The target is an ABM domain-containing protein from Gammaproteobacteria.

Target sequence: MTILFINAGLKLTNNSDRSYTIEQLHKLVTETVKEKGCQHFQILANKENPNNFTLWERWDNEDYLKSHFEKPHTKAYLAKKLTEIMYIEKLEAM

Starting minibinder sequence: DPPILTPEEQEFSDNAYAELMPVVLLYMVSSGKEKKYYLKKFERAVAYFRKKFKEKGLDFNEVLKAFN

Backbone model:
Amino acid sequence: MTILFINAGLKLTNNSDRSYTIEQLHKLVTETVKEKGCQHFQILANKENPNNFTLWERWDNEDYLKSHFEKPHTKAYLAKKLTEIMYIEKLEAM
Amino acid sequence: DPPILTPEEQEFSDNAYAELMPVVLLYMVSSGKEKKYYLKKFERAVAYFRKKFKEKGLDFNEVLKAFN
């Protein structure tokens, strides 16, 4: 099984407070890095478009990413509707 | 304009979104047969929640707007 890299783009939703969203994204990061199979999970802001955020992720394999989508902390974040997903790119090491 | 929901109705709506969104994410990252599996799972979940929202007199289409 091949280590999976993820590059995901998030956009702040129209009615969401940016500071609160950043706090909630940090909470998501804190819980996600504890997950089995999570090697890296980092939230970054786009310097030229500050309402766009990027997740850089690394997982032992794709099954761990799928499990992450089902975790209570992930669902709790999604339910807040603070960001929308613009894209998810599945990547592998060269 | 979306209707004003009670706290209980809002929680029910938020839970529906939270159950649907992981299936959408799994669909987005999957390919081939697995992608078809998650599409069917999404369609079944939508049917279930349409029924449950109708039973409560709630508009499920407001939840669906978040997925497009």

None of these binders has been made or assayed, so every structure and every effect on binding is a prediction.

What happens with N15D, which puts a negative charge on the binder's first helix where N15 has no lasting contact with the target?

Prediction: Affinity is expected to stay about the same. D15 also makes no lasting contact, which probably explains the indifference, although binder L25 now meets target L78. The starting binder remains the parent sequence, on which the next design is built.

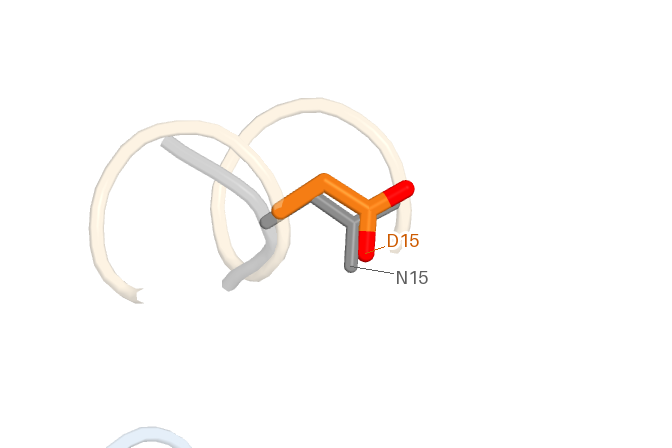
N15D, with the old side chain in gray and the new in orange; target residues, blue in close-ups, are too distant to appear here. The close-ups each come from a single predicted structure, whose polar contacts are dashed; a bond that most other predictions lack is treated as absent in the text.

Binder L26, on the first helix, lies against target K66 and F69. What does the replacement L26S do?

Prediction: Predicted affinity is much higher, and this design becomes the parent sequence. S26 only grazes K66 and F69, but binder P22 gains contact with target E70 and L78, and binder V29 with target L65. Removing the branched, hydrophobic leucine may let the surrounding helix settle better against the target.

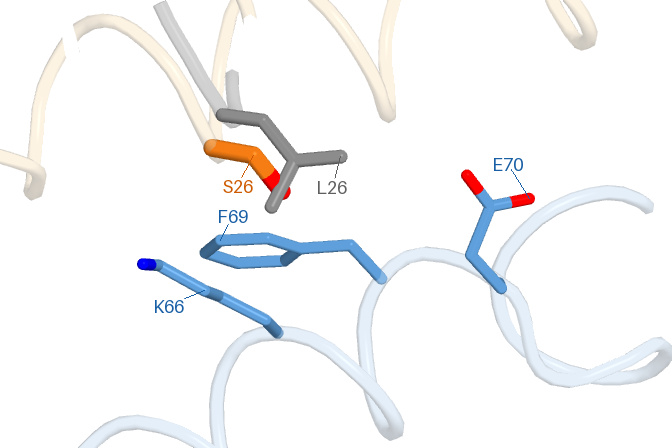
L26S beside target K66, F69 and E70.

One turn earlier, binder P22 now touches target F69, E70, K75 and L78. How does P22V fare?

Prediction: The replacement is expected to enhance affinity, and it joins L26S in the parent sequence. V22 keeps the contacts with F69, E70 and K75, while binder L25 takes up the one with L78. Valine restores the backbone amide hydrogen that proline lacks, so it may give a more regular helix while still offering a compact nonpolar surface.

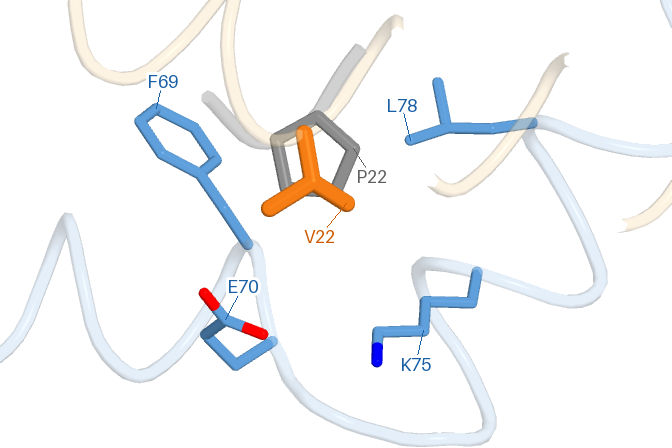
P22V with target F69, E70, K75 and L78.

Next door, binder M21 rests on target L78. What follows from a larger side chain, as in M21W?

Prediction: Predicted affinity is essentially unchanged, so M21 stays. W21 retains L78 and also reaches target I85. There seems to be room for the ring, but the added contact brings no evident benefit.

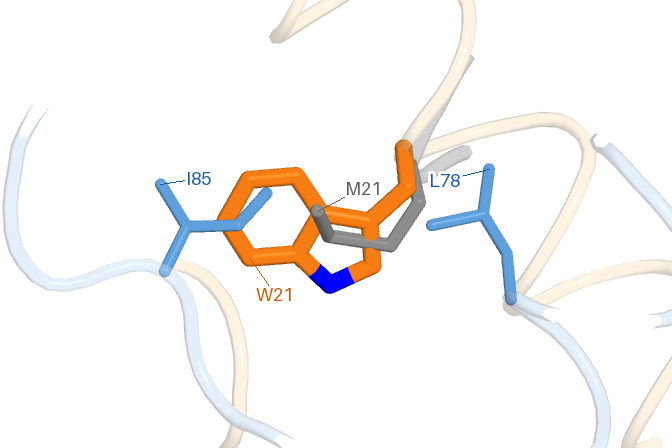
M21W near target L78 and I85.

On the binder's second helix, E34 forms a salt bridge with target K66 but lies near the negative charge of target E62. What if E34K reverses its charge?

Prediction: Little change in affinity is expected, and the parent sequence stands. K34 loses the salt bridge and sits near the positive K66. Relief from the repulsion with E62 may offset these costs.

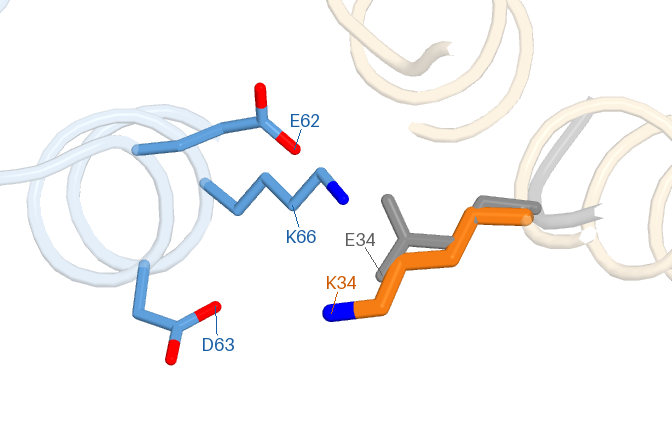
E34K with target E62, D63 and K66.

Binder R44, further along the second helix, has no regular partner on the target. What is the effect of R44K?

Prediction: The design is level with the parent sequence in predicted affinity and is not kept. Lysine preserves the charge and likewise finds no partner, so the target probably sees little difference.

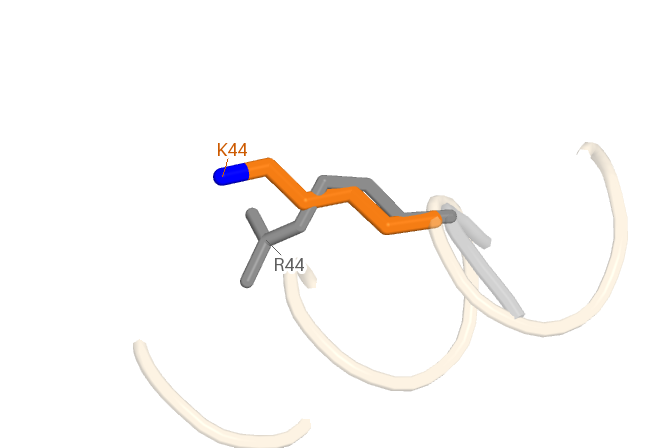
R44K, with no target residue near enough to show.

Binder A18, on the first helix, nestles against target K75, L78 and A79. How does the interface respond to A18W?

Prediction: This replacement is expected to reduce affinity sharply, and A18 is retained. W18 touches K75 and A79 but not L78. Binder Y17 shifts from target L78 to A79, while binder D14 and E19 lose their packing against target A79 and K75, respectively. The bulky ring probably cannot fit where the methyl group sits, and so displaces its neighbours.

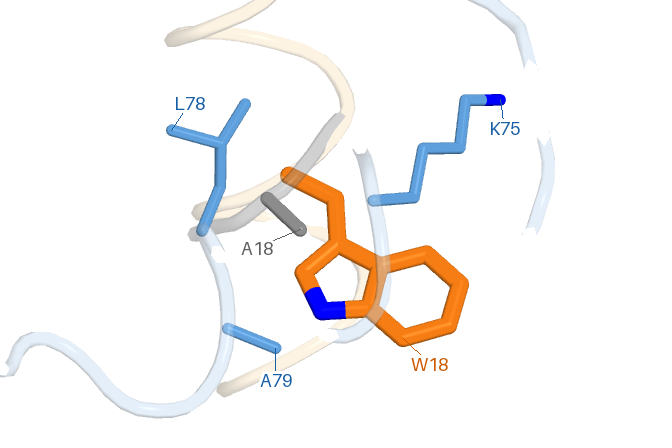
A18W against target K75, L78 and A79.

Binder K41, on the second helix, just brushes target E70. What comes of removing its charge with K41Q?

Prediction: Predicted affinity hardly moves, and K41 stays. Q41 has no lasting target contact, which suggests that the glancing approach to E70 contributes little.

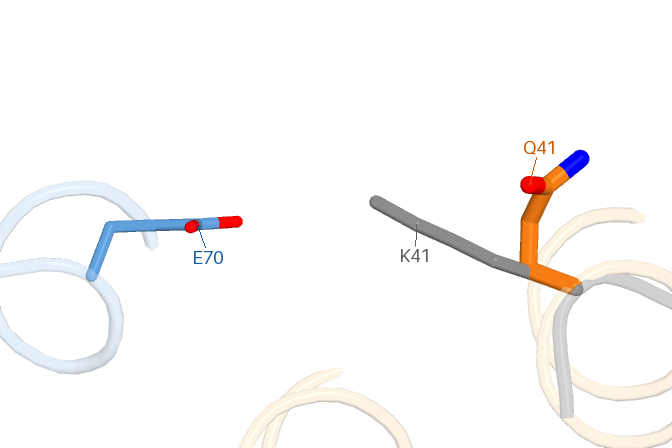
K41Q and target E70.

Binder E19, in the first helix, lies along target K75 and forms a salt bridge with it, while sitting near the like-charged target E70. What does E19P do?

Prediction: Predicted affinity is much lower, and the design is set aside. P19 makes no lasting contact, binder D14 loses target A79, and binder A18 loses target L78. Proline removes the salt bridge and may also distort the helix; this design cannot separate the two effects.

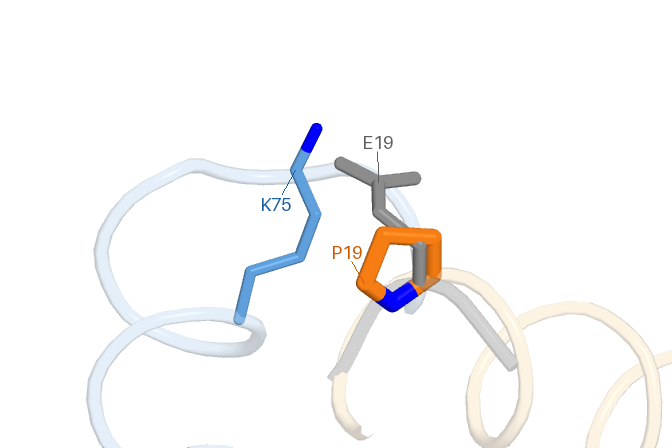
E19P beside target K75.

Binder S26 makes only light contact with target K66 and F69. What happens when S26E lengthens the side chain and adds a charge?

Prediction: Affinity is expected to be similar, so S26 remains. E26 comes near the negative target E70, and binder S30 loses its hydrogen bond to target K66. Since glutamate does about as well as serine, the earlier gain may owe more to replacing leucine with something polar than to small size.

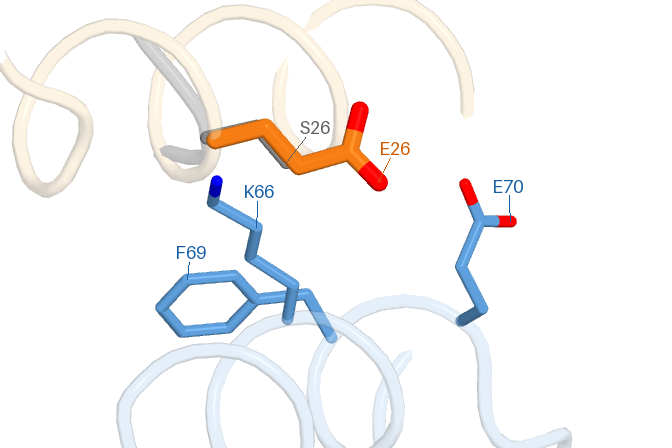
S26E with target K66, F69 and E70.

Early in the first helix, binder E9 makes no sustained contact with the target. How does E9Q compare?

Prediction: Predicted affinity is about equal, and the parent sequence is unchanged. Q9 is just as uninvolved, so the charge here probably matters little to the interface.

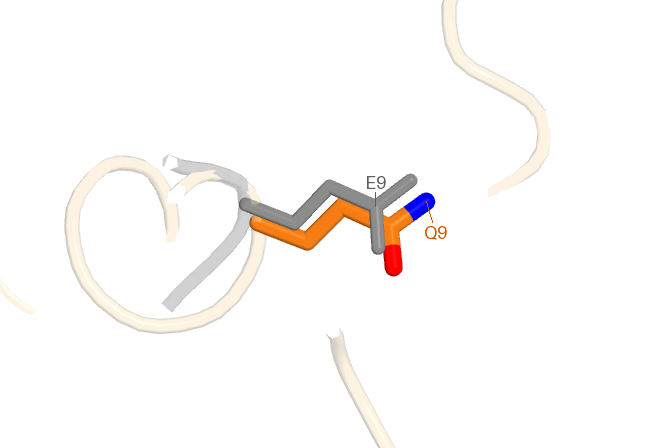
E9Q, with no target residue within drawing range.

Binder Y17, on the first helix, leans on target L78 and K81. What is the result of Y17H?

Prediction: No appreciable change in affinity is expected, and Y17 is kept. H17 gives up L78 but still lies against K81. The smaller ring apparently preserves the more important contact.

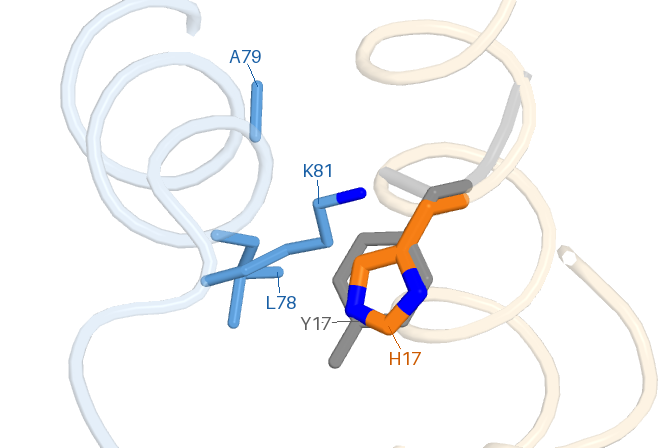
Y17H near target L78, A79 and K81.

And what if Y17K exchanges that same tyrosine, resting on target L78 and K81, for lysine?

Prediction: Predicted affinity is far lower, so the tyrosine stays. K17 scarcely reaches K81, and binder D14 loses its salt bridge to that residue. Read alongside histidine, this suggests that a flat ring suits the hydrocarbon stretch of target K81, whereas a flexible, positive side chain repels it.

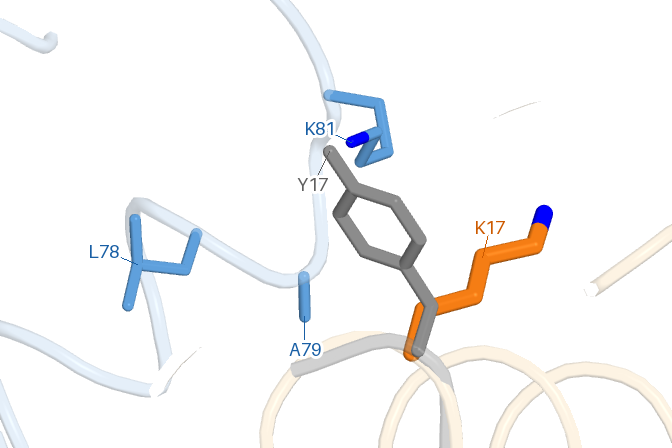
Y17K near target L78, A79 and K81.

At the end of the first helix, binder V29 sits among target L65, K66, F69 and I88, and its backbone hydrogen bonds to target K90. What does V29F bring?

Prediction: The replacement is expected to reduce affinity and is not adopted. F29 keeps L65, F69 and I88 and presses against target I6 and K90, but loses K66 and the backbone hydrogen bond. Binder L25 also loses target I85, and binder S30 its bond to K66. The ring reaches further, probably at the price of shifting the backbone.

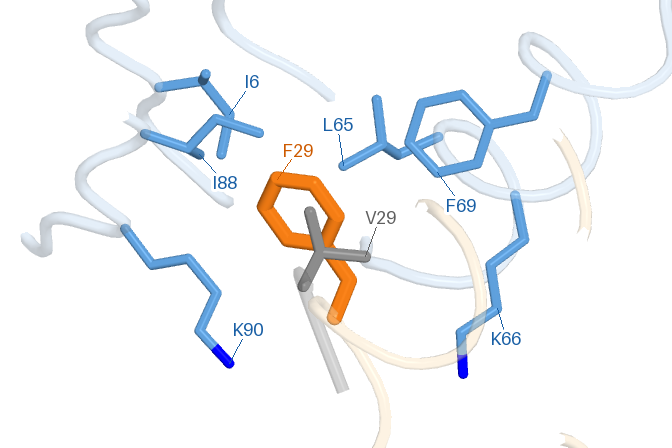
V29F among target I6, L65, K66, F69, I88 and K90.

In the loop that follows, binder S30 hydrogen bonds to target K66. Which way does S30F go?

Prediction: Predicted affinity is lower, and S30 is retained. F30 spreads over target E62, L65, K66 and F69, but binder V29 loses L65 and K66, and binder V22 loses target E70. The hydrogen bond also disappears with S26E at no clear cost, so crowding of V29 is the likelier explanation.

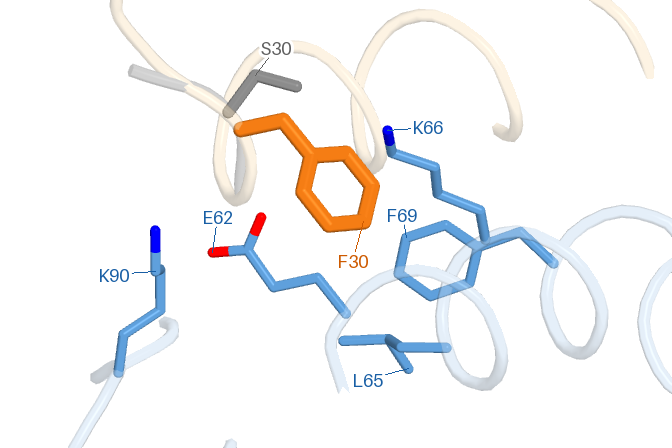
S30F with target E62, L65, K66, F69 and K90.

Binder K41 still skims target E70. What happens with a ring in its place, K41H?

Prediction: Expected affinity is much the same, and the parent sequence holds. H41 has no lasting target contact, again suggesting a peripheral position.

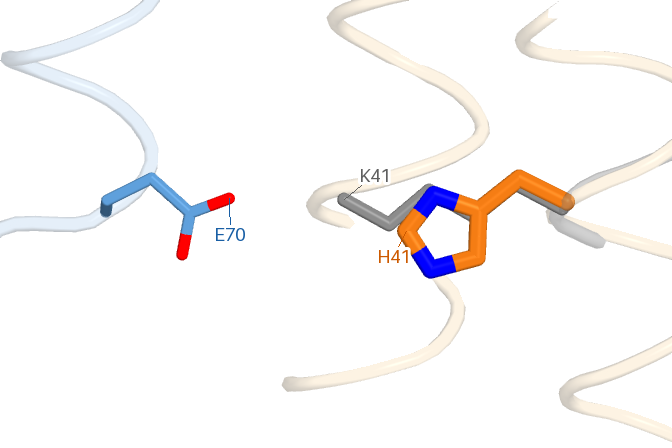
K41H and target E70.

Binder V24 lies on the first helix without consistently touching the target. What does the larger side chain of V24F do?

Prediction: Predicted affinity is comparable, so V24 stays. F24 finds no steady partner either, presumably because this position faces away from the binding surface.

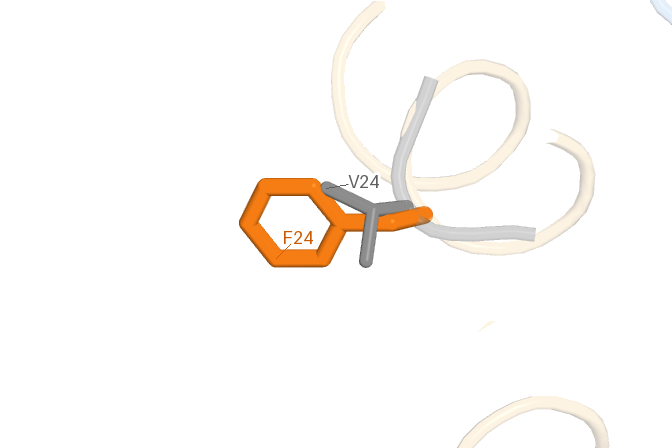
V24F, with no target residue close enough to appear.

Return to binder V29, with its contacts to target L65, K66, F69 and I88 and its backbone bond to target K90. How does the polar replacement V29Q fare?

Prediction: It is expected to reduce affinity, and V29 remains. Q29 keeps L65, F69 and the backbone bond but loses K66 and I88. Target K66 also loses its hydrogen bond with binder S30 and its contact with binder Y38. Taken with V29F, this suggests that the site prefers a side chain that is both compact and nonpolar.

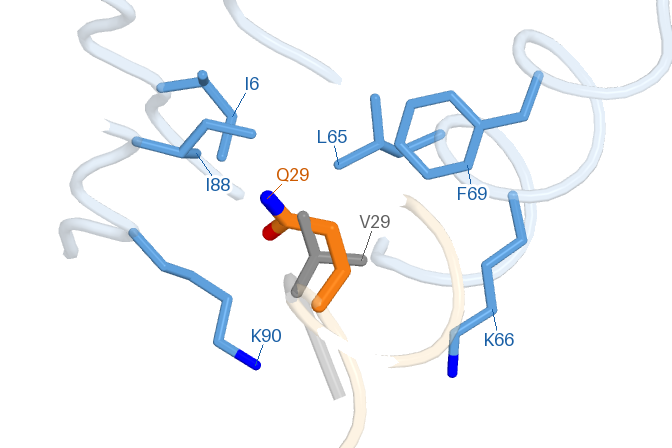
V29Q among target I6, L65, K66, F69, I88 and K90.

What about K41R, which keeps the positive charge where binder K41 lightly touches target E70?

Prediction: Predicted affinity is about unchanged, and the replacement is not carried forward. R41 only brushes E70, as lysine does, so the position appears indifferent among the side chains tried.

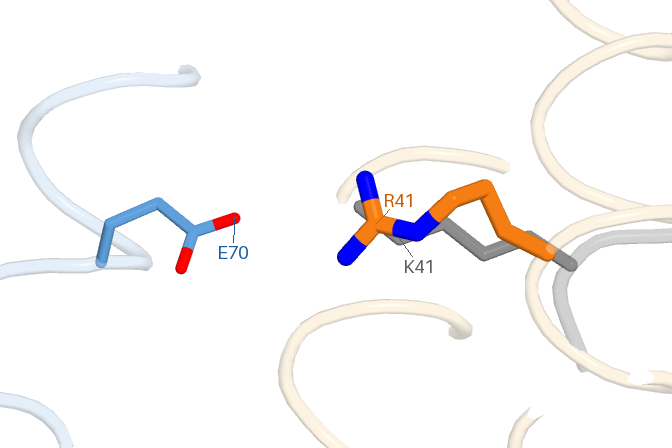
K41R and target E70.

The best design overall carries L26S and P22V, and its predicted affinity is much higher than that of the starting binder.

Final sequence: DPPILTPEEQEFSDNAYAELMVVVLSYMVSSGKEKKYYLKKFERAVAYFRKKFKEKGLDFNEVLKAFN

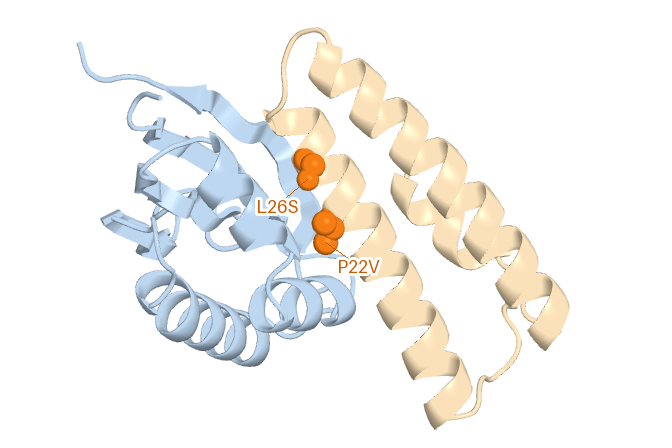
The final complex, with the target in pale blue, the binder in pale orange, and the changed side chains V22 and S26 as orange spheres.

What, then, does this target want from a binder? The predictions favor a helix that lays nonpolar side chains, here A18, M21, V22, L25, M28 and V29, across target L65, F69, L78, A79, I85 and I88. Around them, the target's lysines find polar partners: K81, K75 and K66 form salt bridges with binder D14, E19 and E34, respectively, and K90 bonds to the backbone of binder V29. The E34 bridge appears dispensable.

On the binder, the predictions favor a ring such as tyrosine or histidine at 17, a small residue at 18, glutamate over proline at 19, and valine over proline at 22. They also favor a polar residue over leucine at 26, compact nonpolar valine at 29, and serine over phenylalanine at 30. Positions 9, 15, 21, 24, 34, 41 and 44 tolerate the replacements tried. The predictions weigh against proline within the contact stretch of the helix, lysine at 17, glutamine at 29, and large aromatic side chains at 18, 29 or 30, where the added bulk seems to cost neighbouring residues their contacts.